The target is a DUF86 domain-containing protein from Actinomycetaceae. The site is a mostly helical surface that combines small and greasy side chains with polar and acidic ones, and the binder is a 125-residue nanobody.

Target sequence: MAPPTDPRIVAEALNELADTVAYIVSHGRDTFLARSAESELLYLASCQVVIRLHAMIEDLPKELTISWSDLPLGQVRGMRNRLAHGYLDIDEQMLWKTLANDTLPLITAILARIEE

Starting nanobody: QVQLVESGGGSVQAGGSLRLSCAASGQTSRVYQYGWFRQAPGKEREGVAALFTRSGSTYYADSVKGRFTVSLDNAKNTVYLQMNSLKPEDTALYYCAASLLLVSLWQKDYLYAYWGQGTQVTVSA

Folding the sequences together gives this model.
Amino acid sequence: MAPPTDPRIVAEALNELADTVAYIVSHGRDTFLARSAESELLYLASCQVVIRLHAMIEDLPKELTISWSDLPLGQVRGMRNRLAHGYLDIDEQMLWKTLANDTLPLITAILARIEE
Amino acid sequence: QVQLVESGGGSVQAGGSLRLSCAASGQTSRVYQYGWFRQAPGKEREGVAALFTRSGSTYYADSVKGRFTVSLDNAKNTVYLQMNSLKPEDTALYYCAASLLLVSLWQKDYLYAYWGQGTQVTVSA
């Protein structure tokens, strides 16, 4: 288990991750779900977003995150754990919904907490 | 920890102008975009305009394009919304908001971590 990373470094990484989320979402739901070569790449990128988001949250000091019980950090861990078992697909619609609806709000909230 | 205080709201007749101000204080160096939102009674809050602090780029909802201008005075940490050619449908509570995100998305309220209390704009026919 590595020592906690400086929260400012994690904040920079989260902001870069948010750029990736925005890029994926900018393609729209129909493109994401189209079952094309492009949609397959967007799906794989989305899986990586979840994996990296979880890792960034785990890099934060526990004394900082222990008070964040109102944030869905357990849900991120749960989805990451499904991906770790996932030679099988995660439901493409669920992954789209996570990226399009839930991920930027969570990053926004985490960034605000780091600035506190 | 960014505090936002709006001012400049009021009543005006259709065709008139108002300028809203939003004084930002606290850790404003981390603010990468400021946004103006509005909420009319019985309606959802909607994004009206945004300004990206690094590039100076501005974005507007179609309903206000050409009539509203957002600007930033970095020396005063104050964001302005100049509203010209006002219409009764512009009547709403107007909010200033600040985002810590670098992303080019601007219009969704969940991108913004900090919010003011709002200032009322009323446009009579």

All structures and binding outcomes here are computational estimates, and none has been measured. Residues are numbered sequentially along each chain, without an antibody scheme.

In the starting model, the nanobody's CDR3 loop makes most of the contact, while Arg30 in CDR1 forms a salt bridge with target Glu115. Each trial edits the best design so far, called the incumbent, and is judged against it.

What happens when L102D puts an acid in place of a CDR3 leucine?

Result: The edit is predicted to stabilize the complex, giving a new incumbent. Leu102 rests against target Asn15 and makes a backbone hydrogen bond to it, while Asp102 keeps only the bond. Binder Leu101 also loses contact with target Leu111, as does binder Val103 with target Asp19. These losses do not explain the gain, though a small polar group may suit this spot.

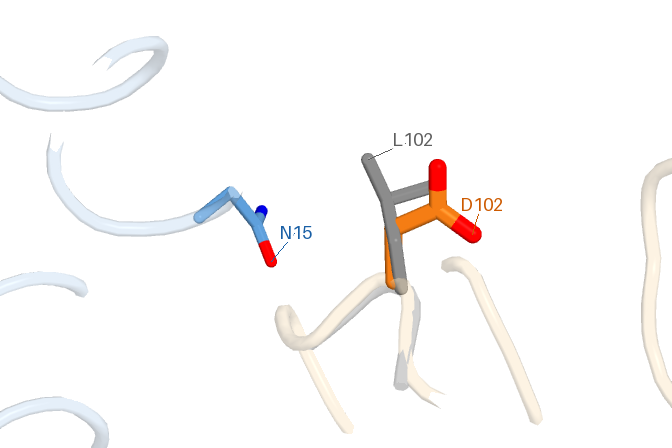
L102D beside target Asn15, with the old side chain in gray, the new one in orange and the target residue in blue. In every panel, a dashed line is a polar contact in that particular model; the discussion ignores those that don't recur across predictions.

How does L100M, which brings a more flexible side chain to CDR3, fare?

Result: The predicted effect is negative, so Leu100 stays. Methionine preserves the backbone hydrogen bond to target Asn15 and the contact with target Leu111, and it also reaches Glu115. Elsewhere, binder Gln27 gains a hydrogen bond to target Glu115, and binder Leu101 meets target Ile107 and Leu111. The added contacts leave the setback unexplained.

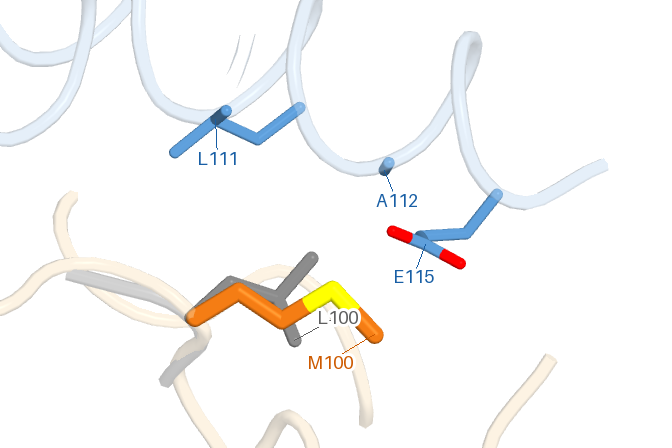
L100M with target Leu111, Ala112 and Glu115.

What does an aromatic ring do further along CDR3, in L105F?

Result: It is computed to be strongly unfavorable and is dropped. Binder Leu105 lies against target Ala22, whereas the phenylalanine variant cannot be placed reliably on the target. A rigid ring may be too bulky so close to the helix.

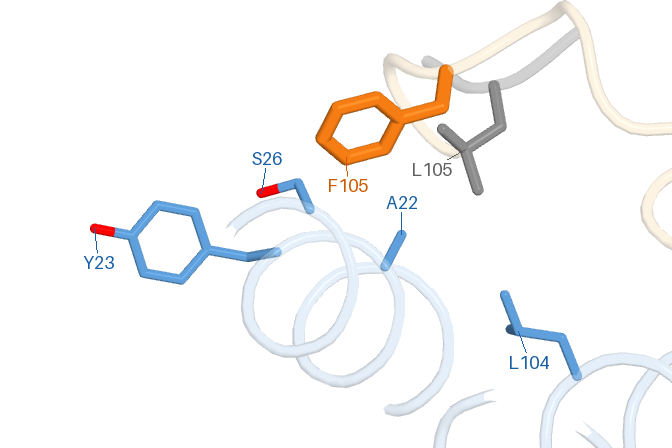
L105F with target Ala22, Tyr23, Ser26 and Leu104.

What comes of V103I, which lengthens a CDR3 side chain by one carbon?

Result: This edit is computed to be favorable and joins L102D in the incumbent. Val103 touches target Ala18 and Ala22, while Ile103 touches Ala18, Asp19 and Leu104. Binder Leu101 also regains its contact with target Leu111. Isoleucine keeps valine's branched shape, and its extra reach probably fills the space better.

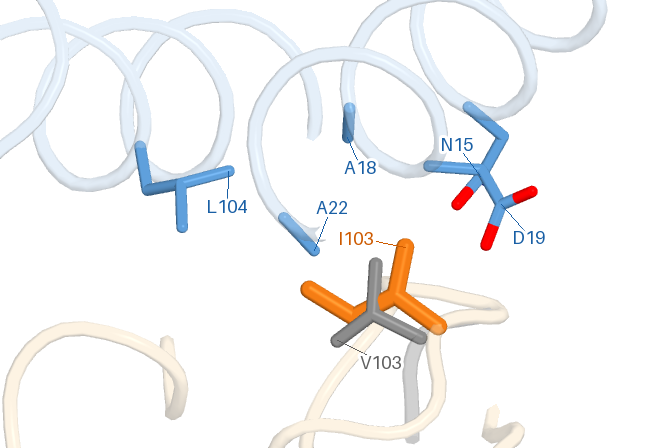
V103I among target Asn15, Ala18, Asp19, Ala22 and Leu104.

Over in CDR1, how does Y32K, a swap of tyrosine for lysine, play out?

Result: The predicted effect is positive, and Lys32 is carried forward. Tyr32 only grazes target Asn15, and the lysine has no lasting partner on the target. Elsewhere, binder Gln1 gains a hydrogen bond to target Glu116, binder Gln27 gains one to the backbone of target Glu115, and binder Ile103 leaves target Leu104. The benefit may be indirect, through a small shift in pose or a positive charge that complements the acidic site.

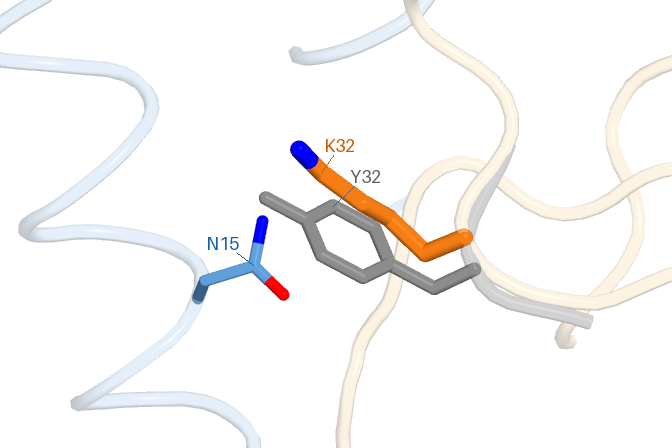
Y32K near target Asn15.

What if L111V shortens the nanobody's own Leu111, in CDR3?

Result: The edit is predicted to destabilize the complex severely, and the incumbent stands. The leucine sits against target Leu104, but valine merely brushes Leu104 and Thr108. Binder Gln1 loses its bond to target Glu116, although binder Leu101 picks up target Ala18. Valine seems too short to maintain the hydrophobic contact.

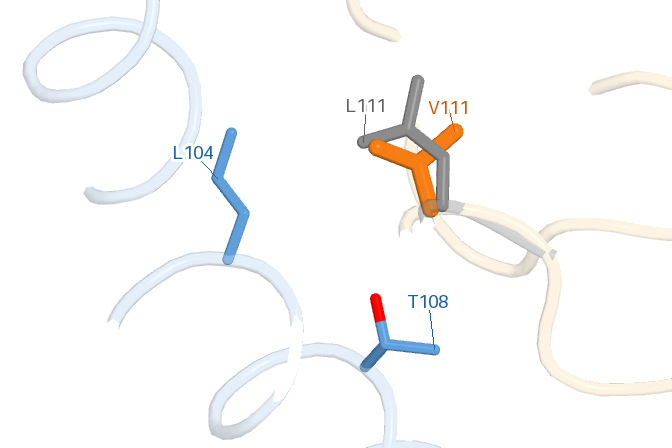
Binder L111V with target Leu104 and Thr108.

How does the complex respond to S104Y, which enlarges a CDR3 serine?

Result: The predicted effect is sharply negative, so the serine remains. Binder Ser104 makes only glancing contact with target Asp19, and with tyrosine no dependable binding geometry emerges. Light contact evidently need not mean there is room for a ring.

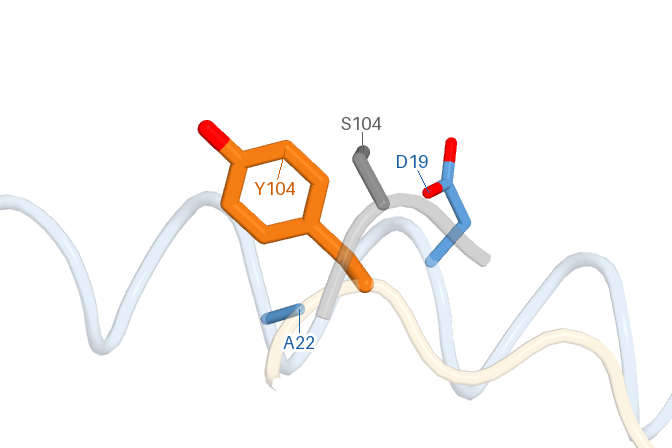
S104Y laid onto the earlier design's pose, with target Asp19 and Ala22.

What follows when R30Y trades the CDR1 arginine for tyrosine?

Result: The swap is computed to be highly unfavorable and is discarded. Arg30 lies along target Glu115 and forms a salt bridge with it, while the variant has no convincing bound arrangement. Tyrosine can donate a hydrogen bond but carries no positive charge, which is a likely cause.

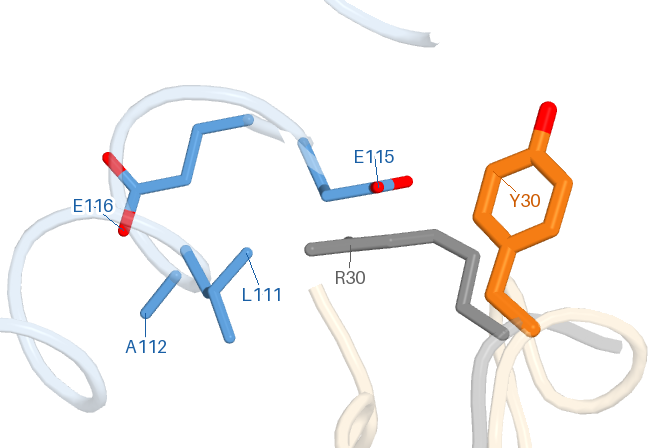
R30Y overlaid on the earlier design's pose, with target Leu111, Ala112, Glu115 and Glu116.

And what about histidine at that position, in R30H?

Result: This is predicted to destabilize the complex greatly, so Arg30 is kept. The model cannot settle on a pose, leaving no clear replacement for the salt bridge to target Glu115. Histidine is short and mostly uncharged at neutral pH, so both substitutions suggest a need for a long, positive side chain.

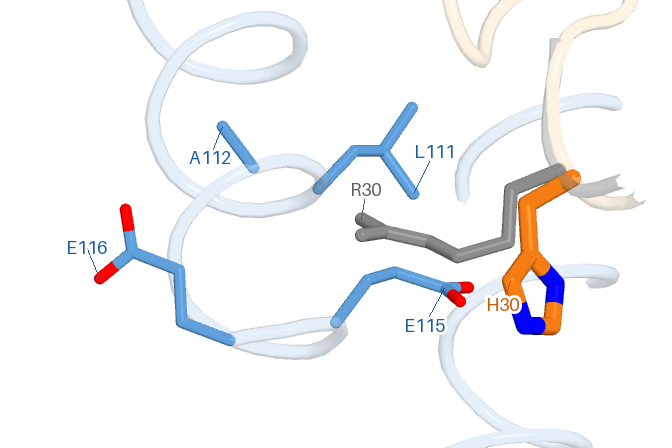
R30H laid onto the earlier design's pose, with target Leu111, Ala112, Glu115 and Glu116.

Back in CDR3, what is the effect of L101M?

Result: It is computed to be very unfavorable, and the incumbent is unchanged. Binder Leu101 nestles against target Asn15 and Leu111, but the methionine variant's placement is uncertain. Since both side chains are hydrophobic and similar in volume, leucine's branched shape may be what matters.

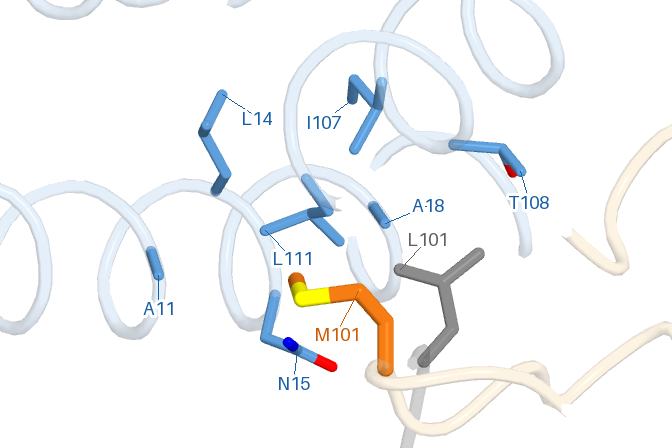
L101M on the earlier design's pose, with target residues including Asn15, Ala18, Ile107 and Leu111.

How does L100F, with a ring at the neighboring CDR3 position, turn out?

Result: The edit is predicted to destabilize the complex and is not kept. Like leucine, Phe100 makes a backbone hydrogen bond to target Asn15 and contacts target Leu111 and Ala112. It adds Glu115, and binder Tyr114 meets target Ala112. As with methionine, reaching Glu115 accompanies a poorer prediction, perhaps because nonpolar bulk crowds the acid that binder Arg30 pairs with.

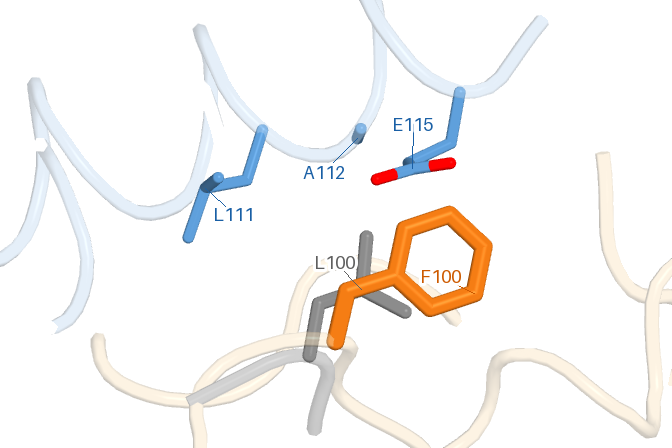
L100F with target Leu111, Ala112 and Glu115.

What happens when L101V puts a smaller branched residue in CDR3?

Result: The predicted effect is strongly negative, so Leu101 stays. Where leucine contacts target Asn15 and Leu111, valine yields no trustworthy pose. Valine is shorter and branches nearer the backbone. Taken with the methionine trial, this suggests that both length and shape count.

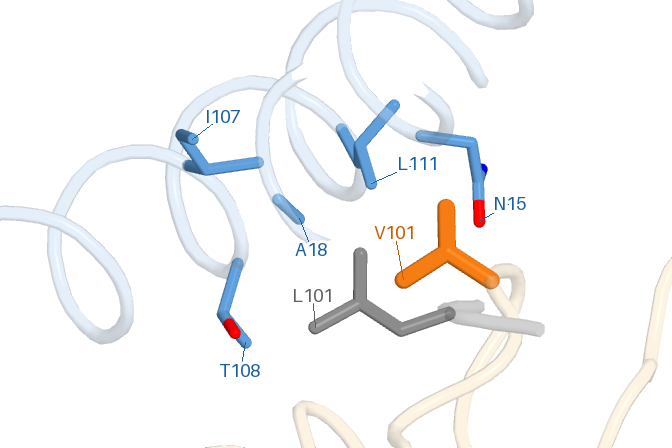
L101V on the earlier design's pose, with target Asn15, Ala18, Ile107, Thr108 and Leu111.

What does L100G, which removes a CDR3 side chain entirely, do?

Result: Glycine is computed to be highly unfavorable and is rejected. Leu100 combines its backbone bond to target Asn15 with packing against target Leu111 and Ala112, whereas the variant finds no well-defined position. Glycine cannot supply that packing and may loosen the loop. With methionine and phenylalanine also behind, leucine appears the closest fit.

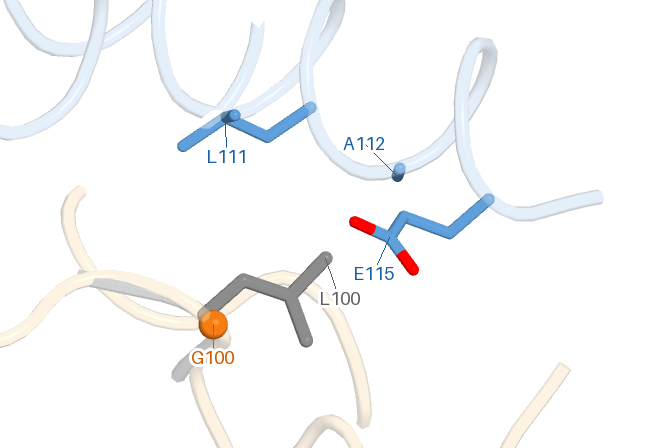
L100G laid onto the earlier design's pose, with target Leu111, Ala112 and Glu115.

How does D102H, replacing the CDR3 aspartate with histidine, compare?

Result: It is predicted to destabilize the complex heavily, and Asp102 remains. The aspartate's contact is a backbone hydrogen bond to target Asn15, which histidine could in principle make too, yet no reliable pose appears. Aspartate outperforms both leucine and histidine, so small size or negative charge may support the loop's bound shape.

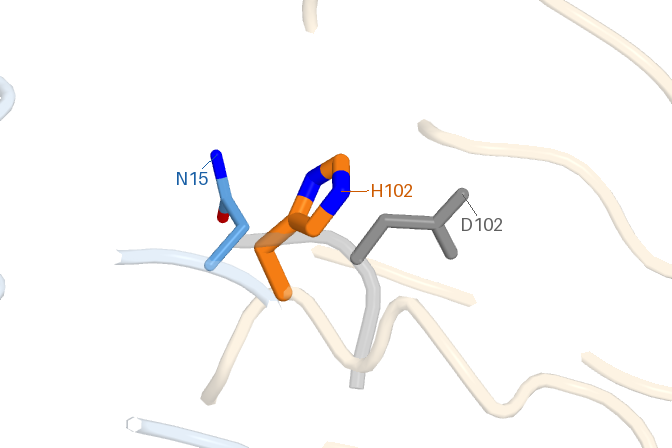
D102H beside target Asn15.

What results when Y112R exchanges a CDR3 tyrosine for arginine?

Result: The predicted effect is large and negative, so the tyrosine is retained. Binder Tyr112 only skims target Thr108, yet the arginine variant cannot be positioned with confidence. So faint a contact does not explain the loss, although the ring may help organize the loop.

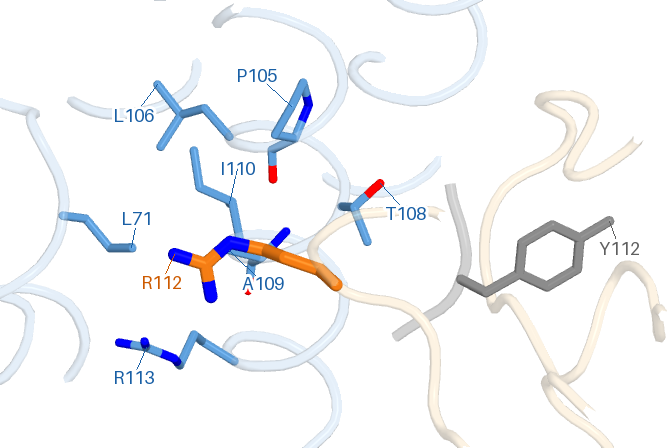
Y112R on the earlier design's pose, with target residues including Pro105, Thr108, Ala109 and Arg113.

The best design overall is Y32K/L102D/V103I. Together these edits are computed to be far more favorable than the starting sequence, and the interface is predicted with confidence.

Final nanobody: QVQLVESGGGSVQAGGSLRLSCAASGQTSRVKQYGWFRQAPGKEREGVAALFTRSGSTYYADSVKGRFTVSLDNAKNTVYLQMNSLKPEDTALYYCAASLLDISLWQKDYLYAYWGQGTQVTVSA

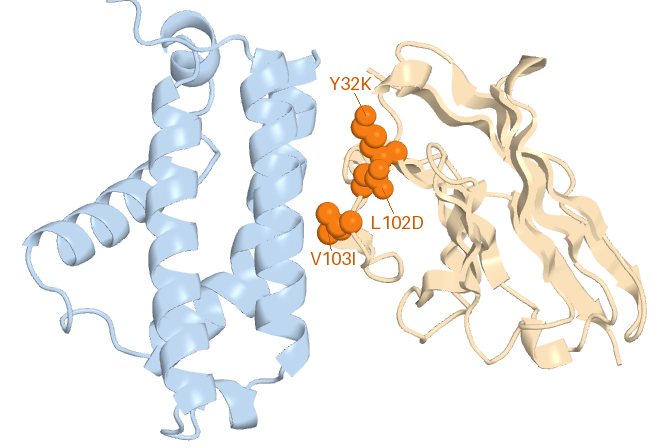
The whole final complex, with the target in pale blue, the binder in pale orange and the side chains that differ from the start as orange spheres.

The predictions favor a binder that lays closely fitted hydrophobic side chains across this target's helices. Binder Leu100 and Leu101 cover target Leu111, binder Ile103 lies over target Ala18 and Asp19, and binder Leu111 meets target Leu104. Binder Tyr110, which is never varied, contacts target Leu104 and Pro105 and makes a backbone hydrogen bond to Thr108.

On the polar side, they favor backbone hydrogen bonds from binder positions 100 and 102 to target Asn15, with aspartate at 102, and binder Arg30 paired with target Glu115. Lysine is preferred to tyrosine at binder position 32, and binder Gln1 and Gln27 add hydrogen bonds at the target's C-terminal end.

In the nanobody, the predictions argue against aromatic bulk at 100, 104 and 105, histidine at 102, arginine at 112, losing the charge at 30, and shortening or reshaping the leucines at 100, 101 and 111. At this site, extra contacts alone are a poor guide to predicted binding.